# Fitting a nanobody to a PadR regulator

The starting design is a nanobody that lays its three binding loops, CDR1 to CDR3, across the strands, loops and a neighboring helix of a PadR family transcriptional regulator from the Terrabacteria group. Every structure and effect on binding here is a prediction model's best guess rather than a measurement.

Target: MPDKNQRTPLTEAVYYILLSVITPLHGYGIIQKVKEMSDGRLVLAAGTLYGAINNLLAKGWIATAGEDERKKEYIITESGRTVLEKELGRLEELVKNGRDILKG

Starting design: EVQLVESGGGVVQPGGSLRLSCAASGFTVNDALTYWYRQAAGIERELIASIFISGAITYVDSVKGRFTISRDNSENTMYLQMNSLRAEDTGLYYCAAVRFLEPTEARHYWGQGTLVTVSS

In silico complex, binder last:
Amino acid sequence: MPDKNQRTPLTEAVYYILLSVITPLHGYGIIQKVKEMSDGRLVLAAGTLYGAINNLLAKGWIATAGEDERKKEYIITESGRTVLEKELGRLEELVKNGRDILKG
Amino acid sequence: EVQLVESGGGVVQPGGSLRLSCAASGFTVNDALTYWYRQAAGIERELIASIFISGAITYVDSVKGRFTISRDNSENTMYLQMNSLRAEDTGLYYCAAVRFLEPTEARHYWGQGTLVTVSS
């Protein structure tokens, strides 16, 4: 049973997909932006991307957006923004504690 | 009918300032995601600043500290204050908005653009 309270960390792919759709963007653009932000490390296959998009749509974290139905773009919702901000806070805490113990 | 109409573009010397306005009709500006983009000749439109419905604001690094995005619900208008302008800021500036019709369905709207030229 999935944890609907967002206590489970986001996968790296989901994190970058949400960052990519702060403004409206189509699927190919998302693949390119995720690759760019990760310095080429994360290259999403189309099937992986659209599976994630369908899951994010179902969760209400992104919405479809566009001027017409043939040019589907995706945009983060306020709920998705909240999820993204909470994940950033989690990651910041991890970095802070790691630095405090390992380097001071 | 949703419309976005930009104004305030013009010619300015490097180091100068301009204030762009984007008058919205057909929706309330605070109920939408709002953006400013720019487009230099021969290049794709570039996002430069955004305001979320919550009021959260983002900027791209190239304009941070120089540009300020805002909105005024009483005038139903978005603004972009541009200070310390540089030649590379030259281009067409567009406002845009995303309205949610339903939680997972949105519409994306563009203005017509206003030209900003920074030249010595």

Numbering is sequential along each chain. In CDR1, Leu33 rests on target Ile75, while Tyr35 meets the target's Ile22–Pro24 loop. In CDR2, Phe52 nestles among target Ile22, Ile76, Glu78 and Arg81. CDR3 covers target Ile75 with Val98 and Phe100, and its Thr104 and Ala106 pair backbone to backbone with target Thr64.

## The target's helix and strand face

Problem: What do I53H and A56Y in CDR2 do alongside V98F in CDR3?

Solution: Predicted affinity falls sharply. Ile53 originally holds target Glu78, Ala56 grazes target Arg81, and Val98 fits against target Pro24 and Ile75. The mutant cannot be placed reliably. Three new rings may crowd the interface, but none can be singled out.

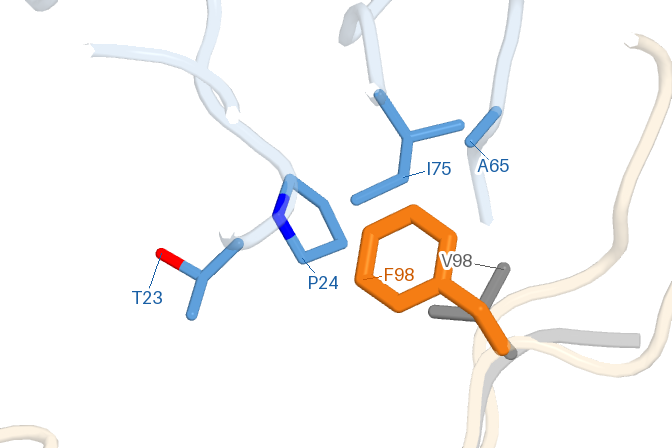
V98F overlaid on the earlier pose, with the old side chain gray, the new one orange, and target Pro24 and Ile75 blue. Throughout, dashed lines are the polar contacts of just the one model drawn; the text goes by what most predictions agree on, which may be fewer bonds.

Problem: How do I53R and A56D fare with P103L in CDR3?

Solution: The calculation disfavors them and settles on no clear binding mode. The new charges look complementary to target Glu78 and Arg81, but exposed salt bridges often gain little. Pro103 only skims target Ala63 and Thr77, though its rigidity may shape the loop.

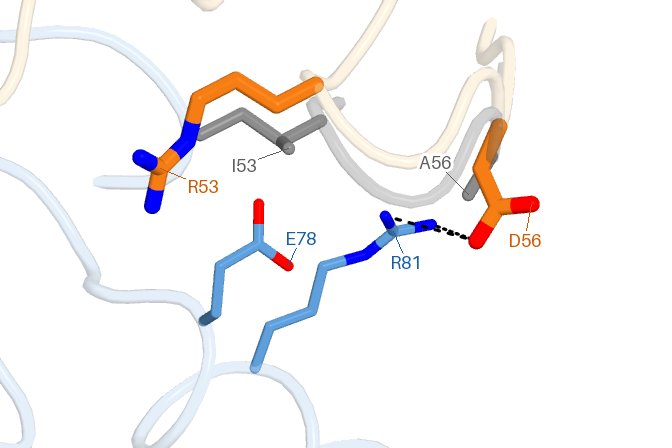
I53R and A56D beside target Glu78 and Arg81.

Problem: What follows from L33Y, F52P and F100Y, one in each loop?

Solution: Predicted affinity rises, making this the best design so far. Tyr33 keeps leucine's contact with target Ile75, reaches target Ile22 and Arg81, and hydrogen-bonds to that Ile22's backbone. Tyr100 trades contact with target Ile75 for a bond to the target's Ile76 backbone.

Those gains apparently outweigh the costs: Pro52 retains only target Arg81, binder Tyr35 loses its hydrogen bond, and binder Glu44 approaches the like-charged target Glu36.

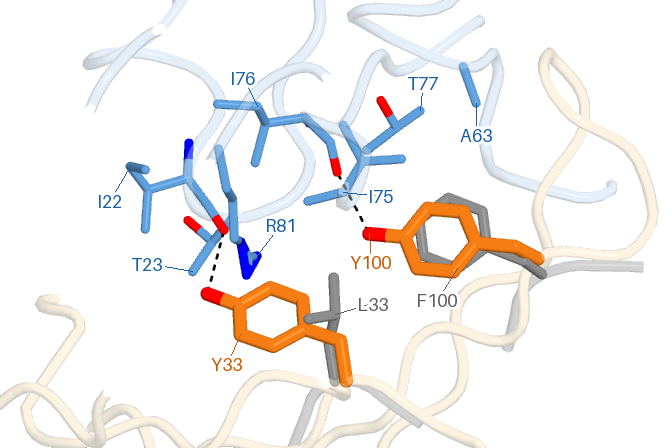
F100Y and L33Y with target Ile22, Ile75, Ile76 and Arg81.

## CDR3, the strand edge and their neighbors

Problem: What does H108A, late in CDR3, do alone?

Solution: It is strongly disfavored by the calculation. His108 lies against target Pro24, and with alanine the binding mode becomes uncertain. A methyl group is probably too short to replace a ring resting on proline.

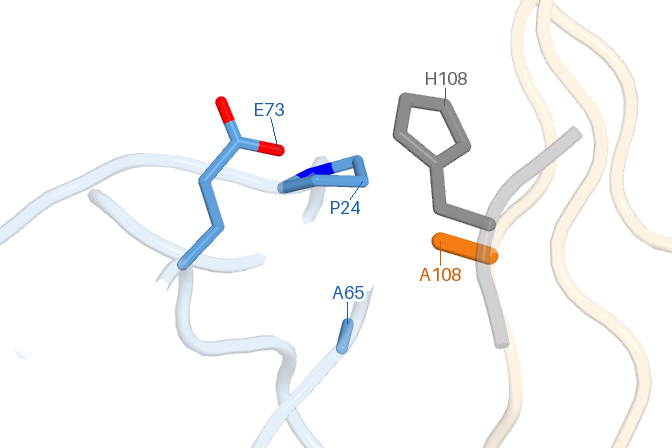
H108A near target Pro24, Ala65 and Glu73.

Problem: Where do Y33D, T104L and A106G lead?

Solution: Predicted affinity drops steeply, and no dependable complex emerges. Aspartate removes the ring that spans target Ile22 and Ile75 and brings charge to a greasy patch. Binder Thr104 and Ala106 bond to target Thr64 through their backbones, a pairing that flexible glycine could loosen.

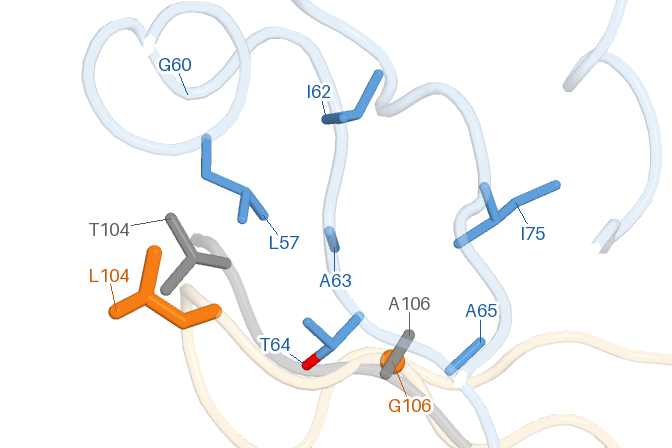
T104L and A106G overlaid on the earlier pose, with target Leu57, Thr64 and Ala65.

Problem: What happens with Y35L, I53K and E105L?

Solution: The calculation heavily disfavors this mutant and cannot position it with confidence. Tyr35 had covered target Thr23 and Pro24, and Ile53 had leaned on target Glu78, whereas Glu105 hardly met the target. Lost shape fit may outweigh any attraction lysine offers.

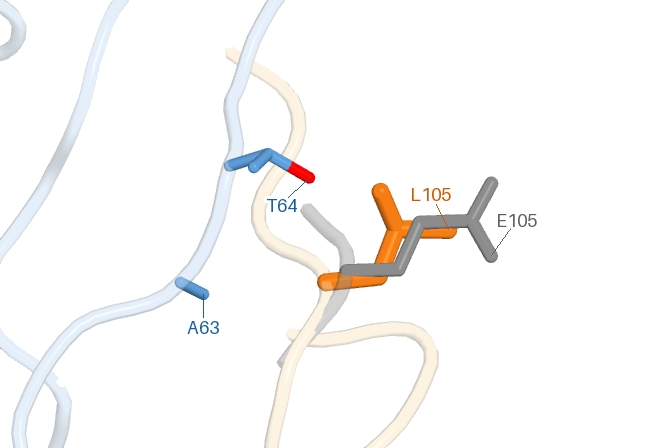
E105L overlaid on the earlier pose, beside target Ala63 and Thr64.

Problem: How does the design respond to Y35W, T104W and E105Y?

Solution: Predicted affinity falls. Trp35 still covers target Thr23 and Pro24, and Tyr105 adds a hydrogen bond to the target's Gly66 backbone. Trp104 preserves the bonds to target Thr64 but loses threonine's contact with target Leu57. These modest shifts do not clearly explain the decline.

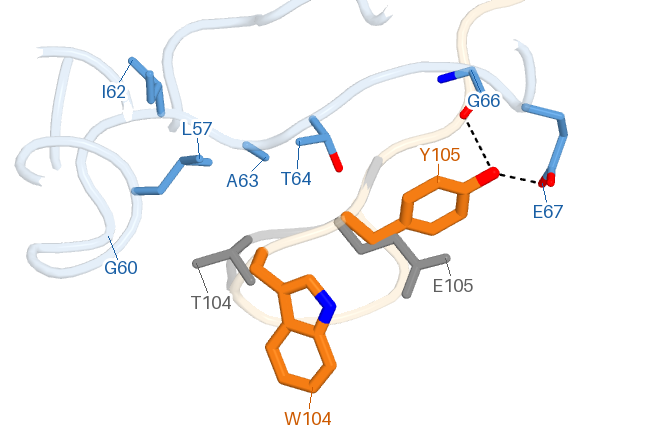
T104W and E105Y with target Leu57, Thr64 and Gly66.

Problem: What is the effect of R107S in CDR3?

Solution: A large fall in predicted affinity follows. Arg107 lies along target Glu67, and the serine mutant has no trustworthy placement. This lone substitution suggests that arginine's reach, positive charge or both matter beside the acidic loop residue.

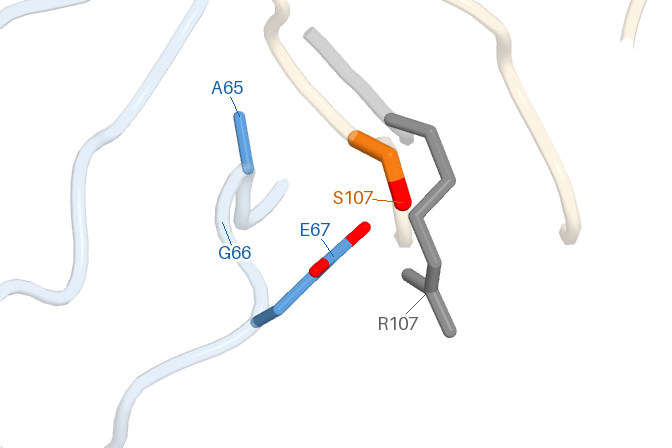
R107S near target Ala65, Gly66 and Glu67.

Problem: What about Y35F with P52L and I53A?

Solution: The combination is strongly disfavored by the calculation, and its docking is unresolved. Alanine shortens the side chain that meets target Glu78, leucine replaces the proline against target Arg81, and phenylalanine removes a hydroxyl near target Thr23. Any of these could contribute.

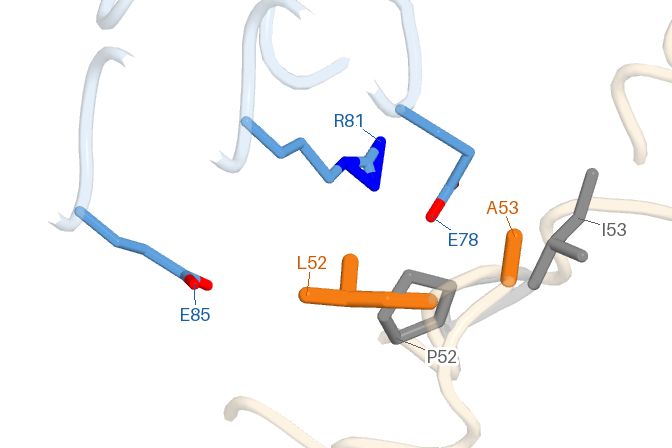
I53A and P52L overlaid on the earlier pose, with target Glu78, Arg81 and Glu85.

Problem: How does H108L compare with the best design so far?

Solution: Predicted affinity declines. Leu108 touches target Gly66 instead of Pro24. The hydrogen bond to target Ile22 passes from binder Tyr33 to Tyr35, and Tyr33 leaves target Arg81. Leucine costs less than alanine did, so bulk may partly substitute for histidine's flat, polar ring.

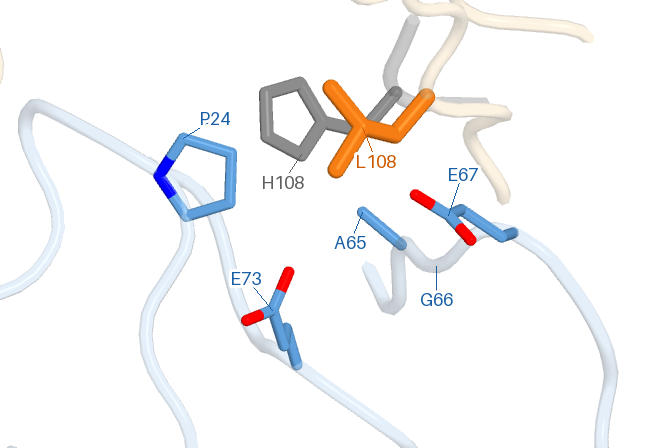
H108L with target Pro24 and Gly66.

Problem: What comes of V98I, P103N and Y109L, all in CDR3?

Solution: Predicted affinity falls a long way, leaving no credible bound arrangement. Of the original residues, only Val98 makes firm contact, with target Pro24 and Ile75. That space may be tight even for isoleucine, or the other substitutions may disturb the loop's shape.

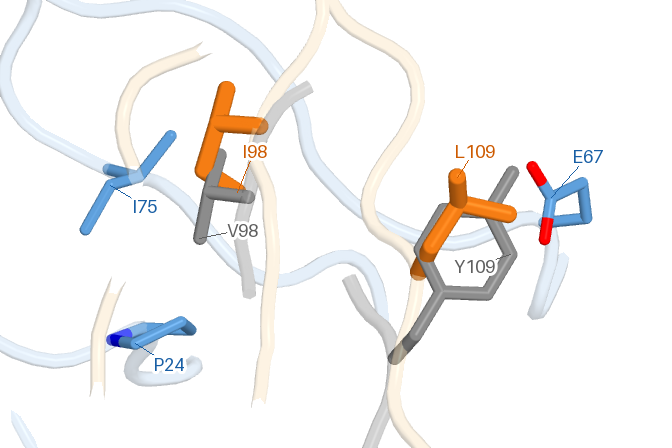
V98I and Y109L with target Pro24, Glu67 and Ile75.

## Around target Ile22, Ile75 and Arg81

Problem: What do P52F and T58Y in CDR2 do with E102G in CDR3?

Solution: The calculation favors them, and this mutant becomes the best design so far. Where proline met only target Arg81, the restored Phe52 also reaches target Ile76 and Glu78. That arginine loses contact with binder Tyr33 but gains a hydrogen bond from binder Ser54 and contact with Ala56.

Better filling beside the helix is a plausible cause. Binder positions 58 and 102 make no lasting contact before or after, though they could act indirectly.

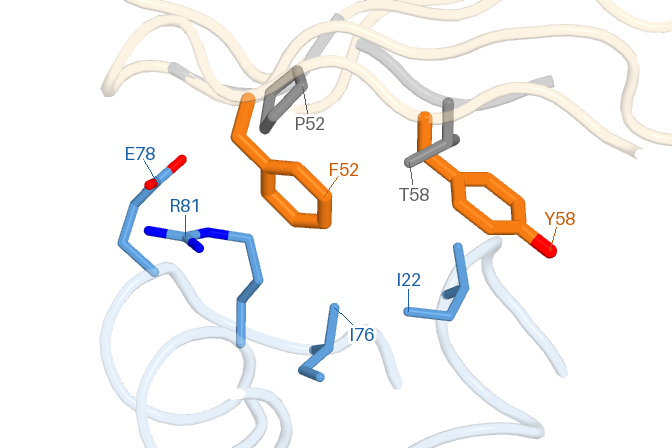
P52F and T58Y with target Ile76, Glu78 and Arg81.

Problem: How do I53K, A56W and T104F fare together?

Solution: Predicted affinity plunges, and the model cannot seat the nanobody convincingly. Ile53, Ala56 and Thr104 had touched target Glu78, Arg81 and Leu57, respectively. Large rings may not fit where small side chains sat, and lysine again appears in a disfavored combination despite the nearby acid.

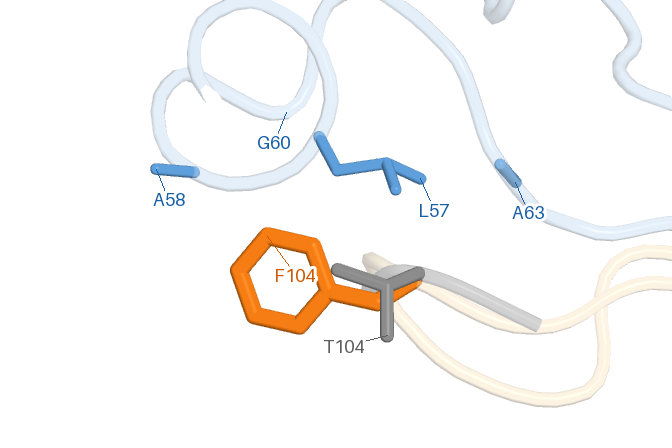
T104F near target Leu57, Ala58, Gly60 and Ala63.

Problem: What results from Y33K and Y35H in CDR1, plus E105V?

Solution: The calculation disfavors them by a wide margin. Lys33 keeps the hydrogen bond to target Ile22 but loses tyrosine's packing against it and target Ile75. His35 only brushes the target loop, Val105 stays peripheral, and binder Arg107 loses a salt bridge to target Glu67. Added contacts from binder Val98 and Tyr100 seemingly cannot replace the tyrosines' broad surfaces.

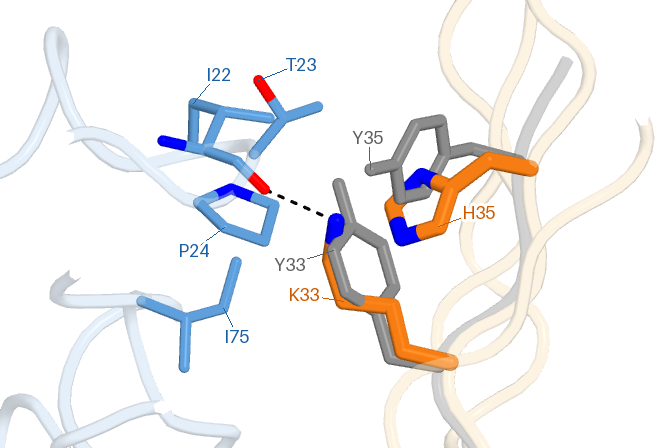
Y33K and Y35H with target Ile22, Thr23, Pro24 and Ile75.

Problem: What does Y100F do by itself?

Solution: Predicted affinity rises, and the substitution is carried forward. Phe100 gives up the hydrogen bond to the target's Ile76 backbone, keeps target Thr77, and gains target Ala63 and Ile75. Binder Tyr33 shifts from target Ile22 to bond with the backbones of target Ile76 and Glu78, while binder Tyr35 leaves target Pro24. Removing the hydroxyl probably lets the ring settle on nonpolar surface while Tyr33 takes over its polar job.

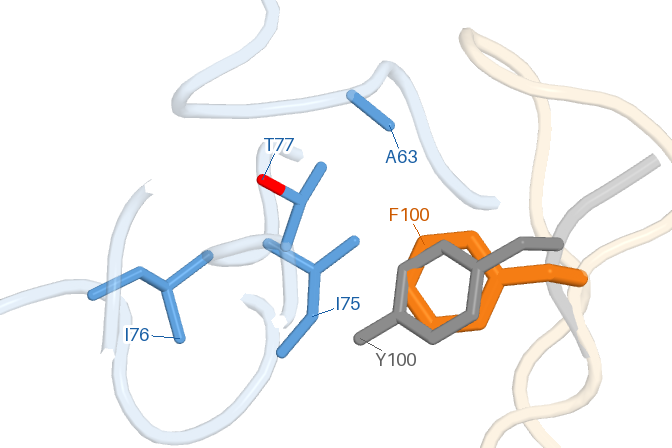
Y100F with target Ala63, Ile75, Ile76 and Thr77.

Problem: Where do Y35Q, V98W and R107N take the design?

Solution: Predicted affinity falls steeply. Gln35 loses tyrosine's hold on target Ile22 and Thr23, Asn107 no longer reaches target Glu67, and binder Tyr33 swings back to target Ile22. Trp98 keeps valine's partners and adds target Ala65, apparently too little compensation.

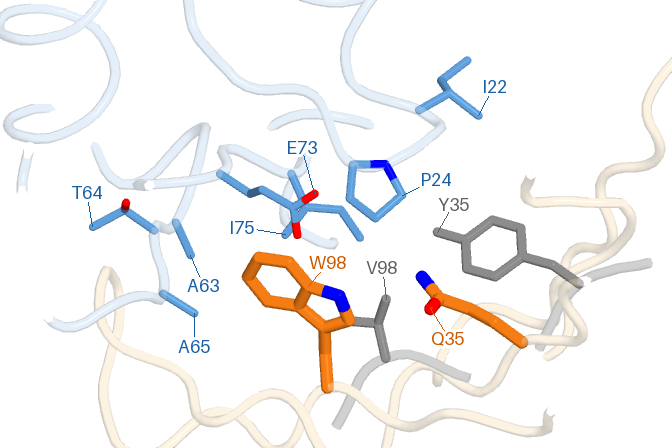
V98W and Y35Q with target Ile22, Pro24, Ala65 and Ile75.

Problem: What is the effect of F52W, A56Y and E105D?

Solution: This mutant is disfavored by the calculation. Trp52 meets the same residues as phenylalanine, and Asp105 remains marginal. Tyr56 loses alanine's contact with target Arg81, and binder Tyr58, which by now packs against and hydrogen-bonds to that arginine, lets go too. Extra bulk may disrupt CDR2's fit along the helix.

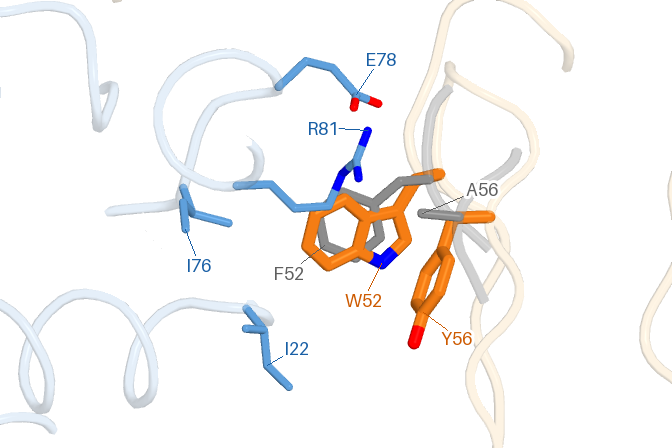
F52W and A56Y with target Ile22, Ile76, Glu78 and Arg81.

## The whole interface

The best design overall is the Y100F mutant. With Phe52 and Phe100 both restored, it differs from the start by L33Y, T58Y and E102G. Its predicted affinity is far higher, and its interface is modelled with confidence.

Final design: EVQLVESGGGVVQPGGSLRLSCAASGFTVNDAYTYWYRQAAGIERELIASIFISGAIYYVDSVKGRFTISRDNSENTMYLQMNSLRAEDTGLYYCAAVRFLGPTEARHYWGQGTLVTVSS

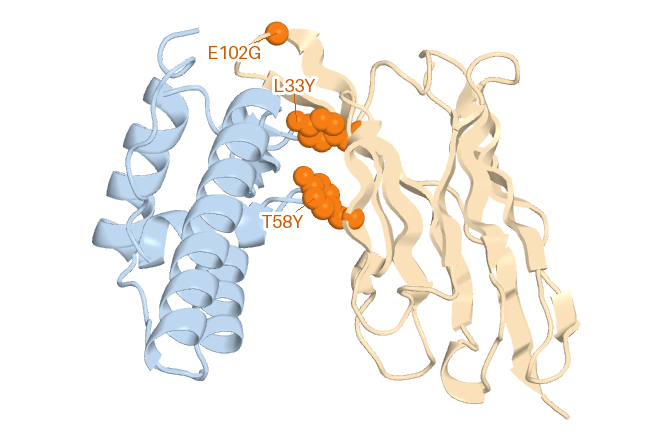
The final complex, with the target pale blue, the binder pale orange and the side chains that differ from the start as orange spheres.

The predictions favor an aromatic core on the binder. Tyr33 covers target Ile75 while bonding to nearby backbone, and Tyr35 holds the target's Ile22 loop, assisted by framework Tyr37 and Leu47. Phenylalanine suits position 52, and it is preferred to tyrosine at 100 in a direct comparison.

Along the helix, the favored binder places Ile53 against target Glu78 and surrounds target Arg81 with small Ser54 and Ala56 plus Tyr58, which also bonds to target Glu85. In CDR3, it keeps the backbone pairing of Thr104 and Ala106 with target Thr64, compact Val98 and the His108 ring against target Pro24, and long, positive Arg107 beside target Glu67.

The predictions argue most directly against shortening binder residue 107 or 108. Less certainly, because those substitutions come in groups, they disfavor charge at binder positions 33 and 53, replacing Tyr35, and large rings at 56, 98 and 104.